A binder at this site on aromatase, the enzyme that converts androgens to estrogens, faced a mixed chemical problem: covering nonpolar helix surfaces, satisfying the backbone hydrogen bonds of a strand edge, and accommodating the charges around both. Every structure and binding effect described here was computed, and none was measured.

Target sequence: MFEGHDTTASGLTFILYCLTCHPEHQQICREEISQVLGSKNSVEWEDLSKIPYTTMCIKVSLRLYPLVPAVLRNSTKPITFFDGRTIPAGYVYCLHRNATVWENPNVFDPLRFLPENVSSRSPHAFVPFSAGPKNCIGQNFAMNEIKSATVLALQKYEFLEDPKWKPKLVPQVVLRSLNGIHIKIKPVQTSN

Starting minibinder, 63 residues: MPKVEYRVRRDGNTIELRLPKGGNPDVLDAILEVIPEFGEDEEATLVFFVRDGELIIKVRDDQ

Backbone model:
Amino acid sequence: MFEGHDTTASGLTFILYCLTCHPEHQQICREEISQVLGSKNSVEWEDLSKIPYTTMCIKVSLRLYPLVPAVLRNSTKPITFFDGRTIPAGYVYCLHRNATVWENPNVFDPLRFLPENVSSRSPHAFVPFSAGPKNCIGQNFAMNEIKSATVLALQKYEFLEDPKWKPKLVPQVVLRSLNGIHIKIKPVQTSN
Amino acid sequence: MPKVEYRVRRDGNTIELRLPKGGNPDVLDAILEVIPEFGEDEEATLVFFVRDGELIIKVRDDQ
């Protein structure tokens, strides 16, 4: 069983980082959130079922930067990081980037998580929260925490790439960045 | 929802948040409690590290 708070915090970090790299998707998410929340300053759990685009962006982020280290033995390839370290085949990071399952695996494309694309894919291809037996209650709670945090963050702030700082990712117990993950923030403009 | 337990350190234009291992998972609330110190029309930089099981968030005013 993974620790919920470390996983949620790491997930949010990489989700926001991905959205800095994809401002067009960040804006679509913000517009979706505005339609659902209107002027509310709080997020209710029934609101979280009404944000499919934001949910798909969260799922792409978790595919590219998975929260758990290893889940499956299958025919993936090891991945070598910039410092020469290699994560073994069977790591979730490698599974989520397997070109046999994921065409252009490094591309941030939320539409891969449309229901029709999900139903055509092996259920073992995407394993964002669990390395072992399914814990559906724990997974739903973790996803709802991440959704809530993402919604509130996007409602309040615009997240911007800092081009001077590319993450230097290394495989330890979980995926980590040696130089940190740098995200610029500024308040969302509300001049309407 | 319970308060987020965190520690704050100030170093010039930088505020460091430490979320202890096993603490409350509400990272965003901790960040939001610190950000108002930089003003609503200012830019800031967040830098996320994980060290010894703690999440460390550095918040820096870039203006």

The binder laid its helix against the target's helices and paired its third strand with the target strand spanning Ile181 to Ile185. Each trial was compared with the baseline, the best design up to then. All substitutions were in the binder.

Trial 1 combined p.Pro25Tyr and p.Phe48Tyr. Pro25 had rested on target His5, while Phe48 had packed on target Thr13 and made a backbone hydrogen bond to target Ile181. The modelled interface deteriorated, and no reliable binding geometry emerged. Extra bulk at 25 or a poorly accommodated hydroxyl at 48 could have been responsible.

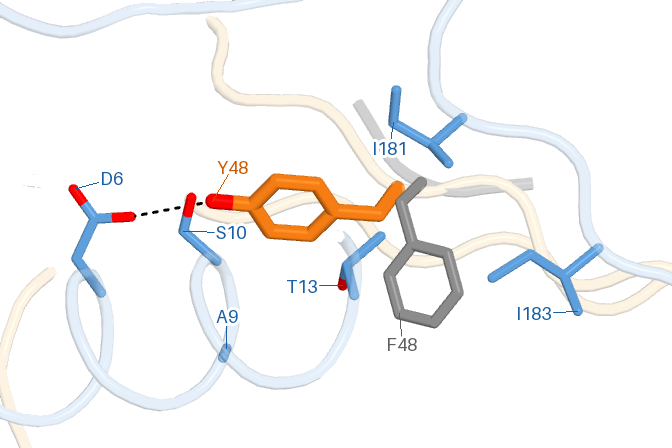
The site of p.Phe48Tyr near target Thr13 and Ile181, with the old side chain gray, the new one orange and target residues blue. Throughout, dashed lines are the polar contacts of just the one model drawn; the text follows the consensus of the predictions, so the two can differ.

Trial 2 introduced p.Leu46Glu and p.Phe49Asp into the pairing strand, where Leu46 had contacted target Ile183 and Ile185, and Phe49 target Asn179 and Gly180. The modelled interface deteriorated, leaving the binder's placement uncertain. Carboxylates are costly to strip of water and probably replaced nonpolar packing poorly.

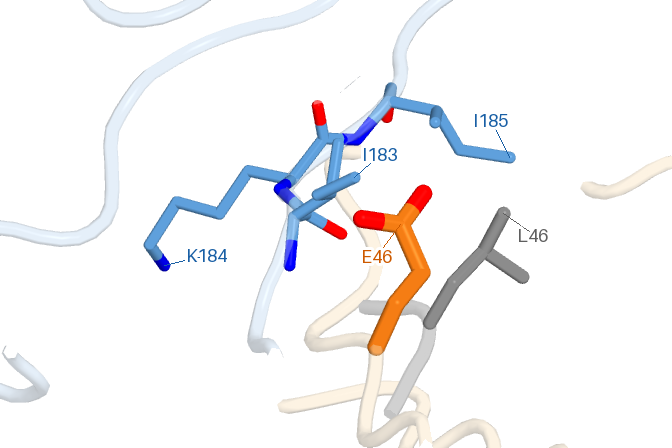
The p.Leu46Glu variant, overlaid on the earlier pose, beside target Ile183, Lys184 and Ile185.

In trial 3, p.Pro36Asp and p.Asp52Pro changed a helix residue and a loop residue, neither in steady contact with the target. The modelled interface improved greatly, and both joined the baseline. Asp36 formed a salt bridge with target Lys156 and a hydrogen bond with target Tyr157, while Pro52 packed on target Val174. The binder shifted, bringing its Leu19 onto target Ala9 and its Pro20 into a backbone hydrogen bond with target Asp6. Charge pairing, new packing and removing a helical proline may all have contributed.

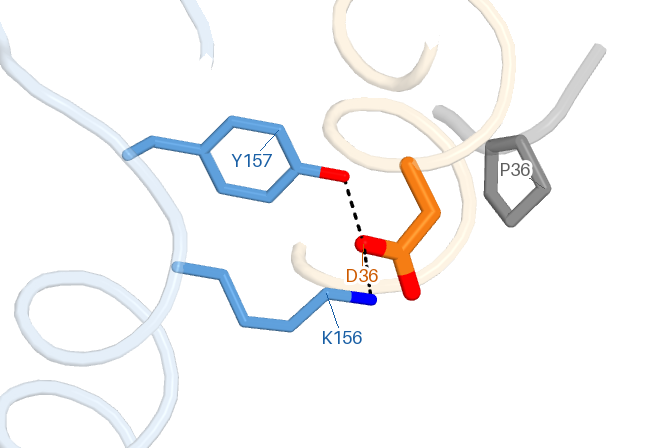
The site of p.Pro36Asp with target Lys156 and Tyr157, the old binder overlaid on the new pose.

Trial 4 brought p.Val27Met, p.Asp36Ser, p.Glu43Phe and p.Arg60Glu. Val27 had grazed target Ala9, Glu43 had lain against target Lys186, and Asp36 and Arg60 had formed salt bridges with target Lys156 and Asp162, respectively. A large deterioration of the modelled interface followed. Met27 and Phe43 packed on the same neighbors, but the binder moved and both salt bridges vanished, a plausible cause.

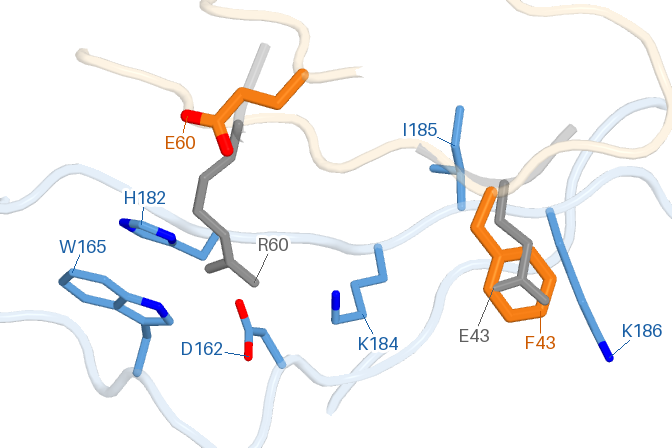
The sites of p.Glu43Phe and p.Arg60Glu near target Asp162, His182 and Lys186.

Trial 5 joined p.Val27Leu and p.Phe49Leu with p.Leu28Tyr and p.Arg51Glu. Alongside the Val27 and Phe49 contacts already described, Leu28 had nestled among target Thr8, Leu12, Glu145, Ile146 and Ala149, and Arg51 had faced the like charge of target Arg176. The modelled interface deteriorated. Glu51 gained a salt bridge, Leu27 packed more fully and Tyr28 kept the same partners, but Leu49 lost target Asn179 and the Leu19 and Pro20 contacts disappeared. These losses apparently outweighed the gains.

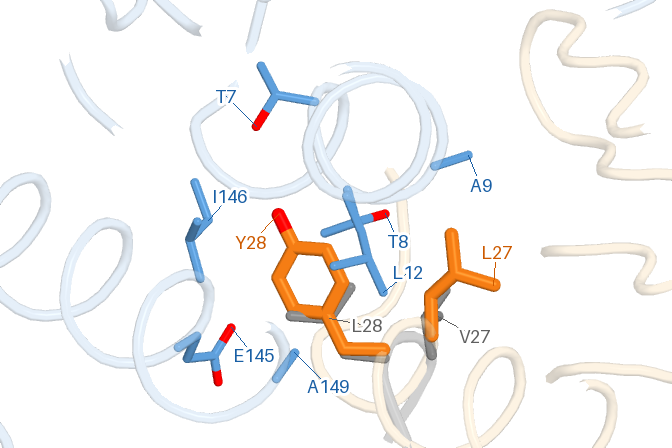
The sites of p.Leu28Tyr and p.Val27Leu near target Thr8, Ala9, Leu12 and Glu145.

Trial 6 paired p.Tyr6Val, at a position without steady target contact, with p.Asn24Thr, where asparagine had brushed target Asp6. The modelled interface deteriorated sharply. Thr24 hydrogen-bonded to target Thr8, yet Leu19 and Pro20 let go, suggesting that the binder loop carrying them had rearranged unfavorably.

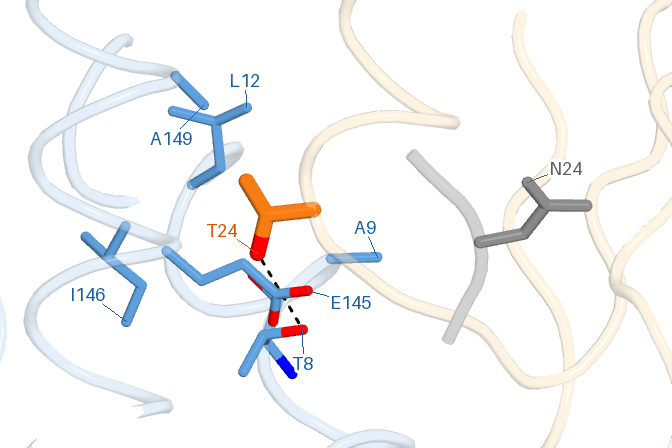
The site of p.Asn24Thr near target Thr8 and Glu145, the old binder overlaid on the new pose.

In trial 7, p.Asp41Tyr and p.Gly53Glu replaced loop residues that had only skimmed target Pro187 and His5, respectively. The modelled interface deteriorated. Neither new side chain found a firm partner, and binder Leu19, Pro25 and Leu28 each lost a contact, for reasons the local contacts did not reveal.

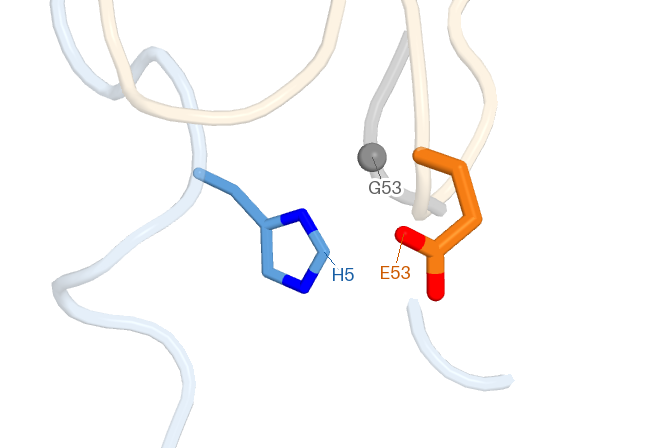
The site of p.Gly53Glu beside target His5.

Trial 8 comprised p.Met1Ser, p.Gly22Asn, p.Gly23Leu and p.Val50Leu. Met1 had no steady partner, Gly22 had made a backbone hydrogen bond to target Gly4, Gly23 had grazed target Asp6, and Val50 had packed on target Ser10 and Thr13. The modelled interface improved, and all four were carried forward. Asn22 lost the hydrogen bond, but Leu23 covered target Phe141 and Ala142, Leu50 reached target Phe14, and binder Asn24 hydrogen-bonded to target Asp6. Added nonpolar burial was a likely reason, though no substitution was tested alone.

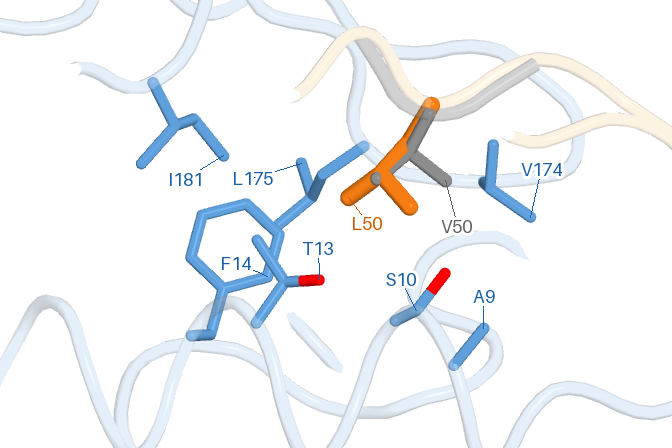
The site of p.Val50Leu near target Ser10, Thr13 and Phe14.

Trial 9 shortened side chains through p.Ile15Val, p.Leu19Ala, p.Val27Ala and p.Phe49Leu. Ile15 had no steady partner, Leu19 and, lightly, Val27 had touched target Ala9, and Phe49 had covered target Asn179 and Gly180. The modelled interface deteriorated markedly. Neither alanine held a contact, Leu49 scarcely met the target, and binder Pro20 and Leu23 lost contacts too. The smaller residues probably left too little packing.

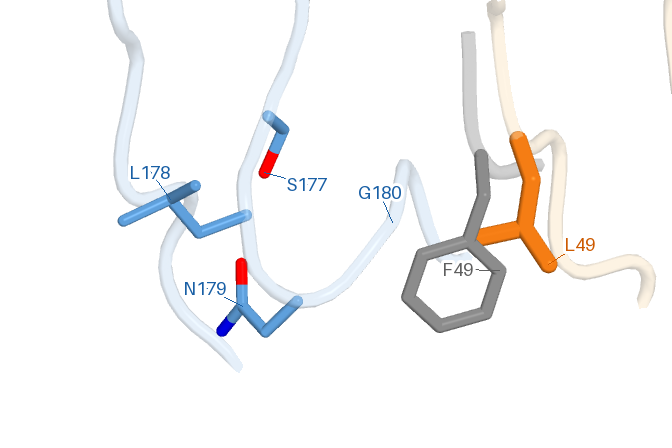
The site of p.Phe49Leu near target Asn179 and Gly180.

Trial 10 made p.Leu19Gln, p.Glu42Asp, p.Glu43Ala and p.Leu50Gln. The leucines had packed on the target's Ala9 to Phe14 stretch, and the glutamates had lain along its Ile185 to Pro187. The modelled interface deteriorated greatly. Gln19 moved to target His5, Gln50 lost target Phe14, and Ala43 left target Lys186. Polar amides were probably poor replacements for leucine here.

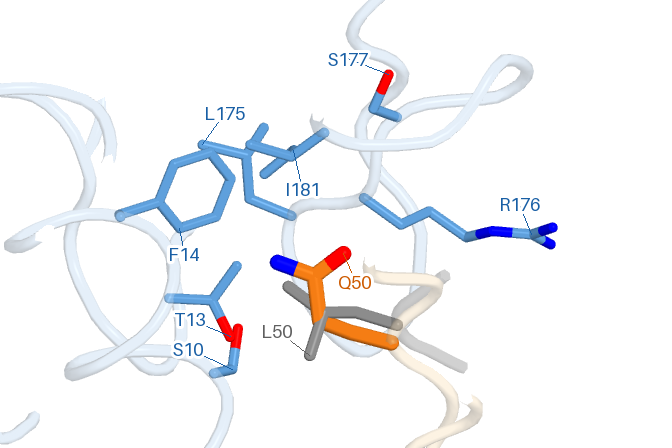
The site of p.Leu50Gln near target Ser10, Thr13 and Phe14.

Trial 11 combined p.Lys21Leu and p.Thr45Ser. Lys21 had lightly touched target Gly4 to Asp6, and Thr45 had packed on target Lys184. The deterioration of the modelled interface was large. Ser45 barely reached its partner, and Leu21 took over target Ala9 as the binder shifted, apparently displacing Leu19 and Pro20.

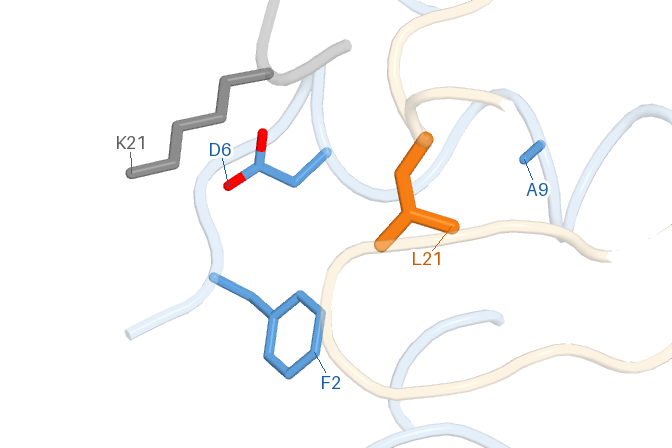
The site of p.Lys21Leu near target Asp6 and Ala9, the old binder overlaid on the new pose.

Trial 12 applied p.Val27His, p.Asp36Leu, p.Thr45Lys and p.Gly53Asn. Asp36 had bonded to target Lys156 and Tyr157, Thr45 had met target Lys184, and the other two had made only glancing contacts. The modelled interface deteriorated steeply. In a shifted pose, Leu36 packed on target Tyr157 and Pro187, but packing probably could not replace the lost polar bonds. Lys45 also placed a positive charge against target Lys184.

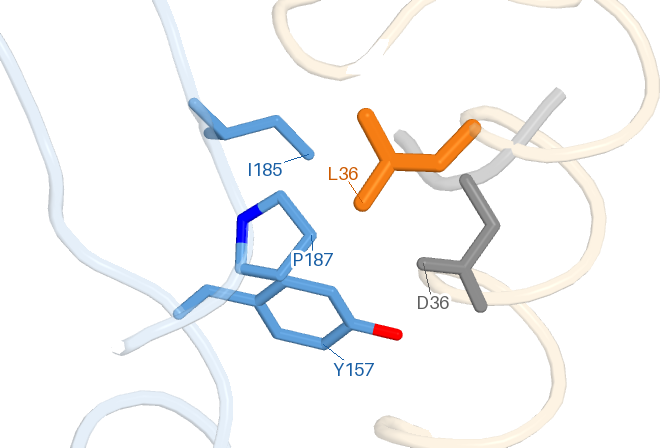
The site of p.Asp36Leu near target Tyr157 and Pro187, the old binder overlaid on the new pose.

In trial 13, p.Ile31Phe accompanied p.Glu43Ile, p.Ala44Asn and p.Thr45Asp. Ile31 had packed on target Ala9 and Leu12, while the others had run along target Lys184 to Lys186. The modelled interface deteriorated greatly. Asn44 preserved the strand pairing, and Asp45 formed a salt bridge with target Lys184, though close to the like-charged target Asp162. The binder moved and Phe31 lost contact, perhaps because its ring did not fit.

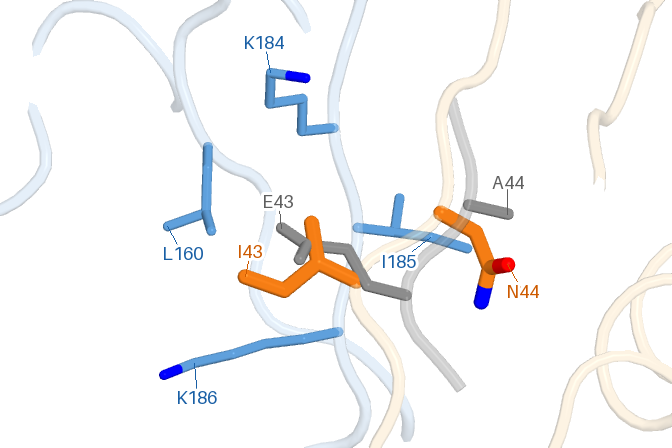
The sites of p.Glu43Ile and p.Ala44Asn along target Lys184, Ile185 and Lys186.

Trial 14 coupled p.Asn24Thr with p.Leu28Phe. Asn24 had hydrogen-bonded to target Asp6, and Leu28 had sat between target Leu12 and Ile146. The modelled interface deteriorated substantially. Phe28 kept the leucine's partners, but the hydrogen bond and the Leu19 and Pro20 contacts were lost. As in trial 6, threonine may have disturbed the loop.

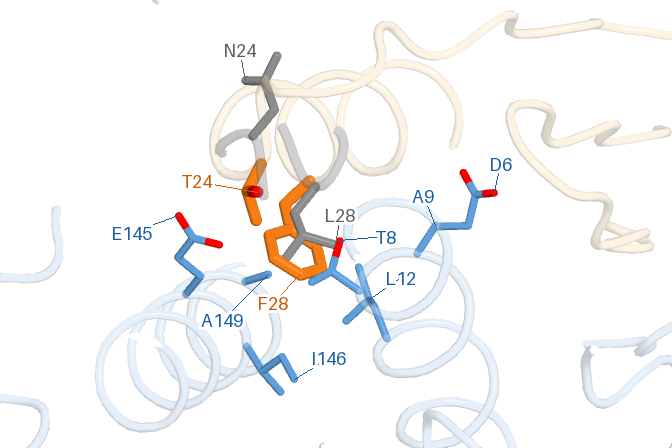
The sites of p.Leu28Phe and p.Asn24Thr near target Asp6, Thr8, Leu12 and Ile146.

Trial 15 assembled p.Leu19Ala, p.Asn24Thr, p.Val27Ala and p.Phe49Ile. The first three positions had touched target Asp6 or Ala9, and Phe49 target Asn179 and Gly180. A severe deterioration of the modelled interface resulted. The binder shifted and none of the four held a firm contact, suggesting that loop and strand had both lost support.

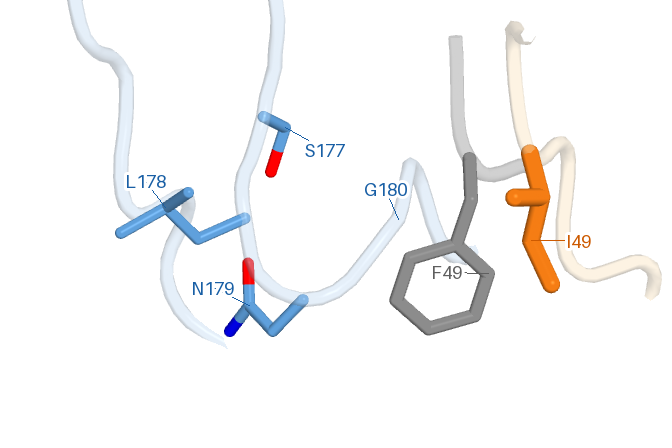
The site of p.Phe49Ile near target Asn179 and Gly180.

Trial 16 paired p.Leu19Ala and p.Lys21Leu, whose original residues had packed on target Ala9 and brushed target Asp6, respectively. The modelled interface deteriorated sharply. The binder moved, and Leu21 bonded to target Thr8 and Ala9, but Ala19 and Pro20 lost their contacts. Relocating the leucine apparently could not reproduce the baseline loop's fit.

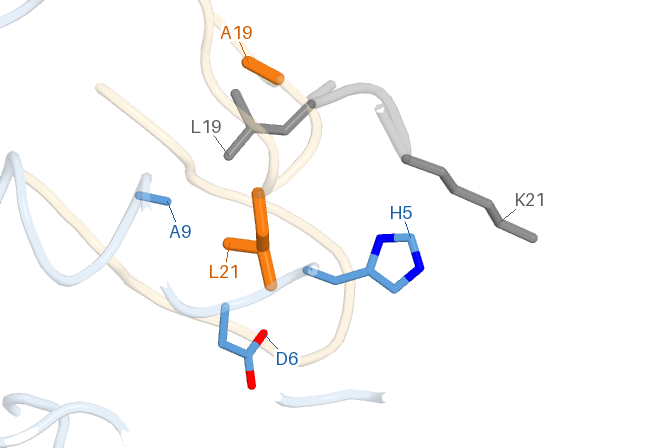
The sites of p.Lys21Leu and p.Leu19Ala near target Asp6 and Ala9, the old binder overlaid on the new pose.

Trial 17 combined p.Leu28Phe, between target Leu12 and Ile146, with p.Thr45Ser, against target Lys184. The modelled interface deteriorated greatly. Ser45 made only slight contact, and Phe28 moved toward target Leu16, Tyr157 and Phe159 as the binder shifted. All aromatic variants at 28 had lost the Leu19 and Pro20 contacts, suggesting that a ring there disturbed the fit.

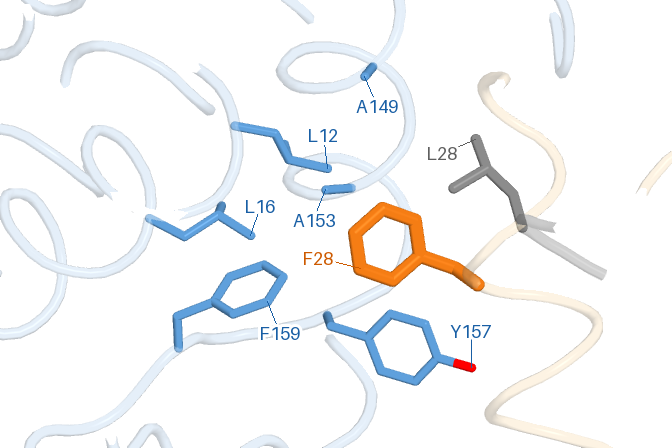
The site of p.Leu28Phe near target Leu16, Tyr157 and Phe159, the old binder overlaid on the new pose.

In trial 18, p.Leu19Ala and p.Pro25Ala replaced residues that had packed on target Ala9 and Phe141, respectively. The modelled interface deteriorated markedly. In a shifted pose, Ala19 had no steady partner, Ala25 only grazed target Leu152, and binder Leu23 left target Phe141. Lost packing and proline rigidity plausibly loosened the loop.

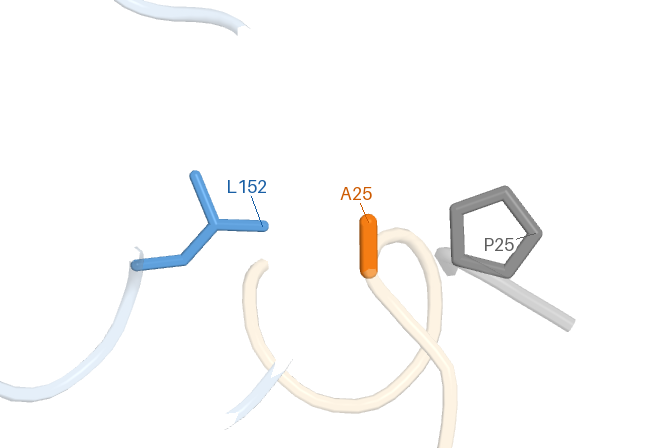
The site of p.Pro25Ala near target Leu152, the old binder overlaid on the new pose.

The best design was that of trial 8, carrying p.Met1Ser, p.Gly22Asn, p.Gly23Leu, p.Pro36Asp, p.Val50Leu and p.Asp52Pro. Its interface was confidently predicted and greatly improved over the start.

Final sequence: SPKVEYRVRRDGNTIELRLPKNLNPDVLDAILEVIDEFGEDEEATLVFFLRPGELIIKVRDDQ

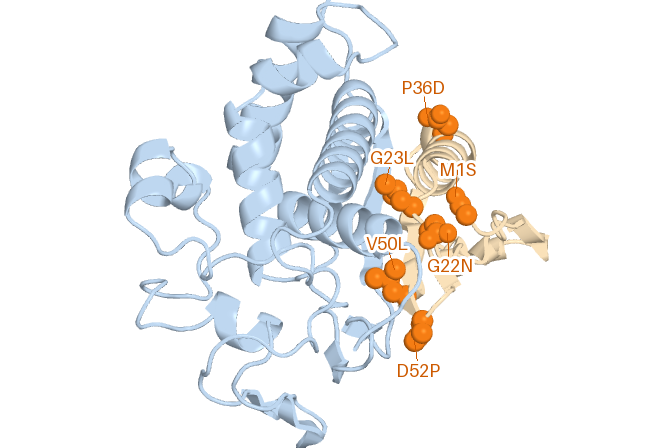
The final complex, target pale blue and binder pale orange, with side chains differing from the start as orange spheres.

Because substitutions came in groups, individual preferences remained inferences. The predictions favored a strand pairing with target Ile181, Ile183 and Ile185, presenting nonpolar Leu46, Phe48, Phe49 and Leu50. They favored aliphatic residues at binder positions 28, 31, 32 and 35 against the target's helices, an aspartate at 36 for target Lys156 and Tyr157, and an arginine at 60 for target Asp162. In and beside the binder's loop, they favored Leu19 on target Ala9, Pro20 and Asn24 bonded to target Asp6, and Leu23 and Pro25 on target Phe141. They disfavored aromatic rings at 28 or 31, acidic or polar replacements for the strand's nonpolar residues, a smaller side chain at 19 or 49, and new contacts gained at the expense of that loop.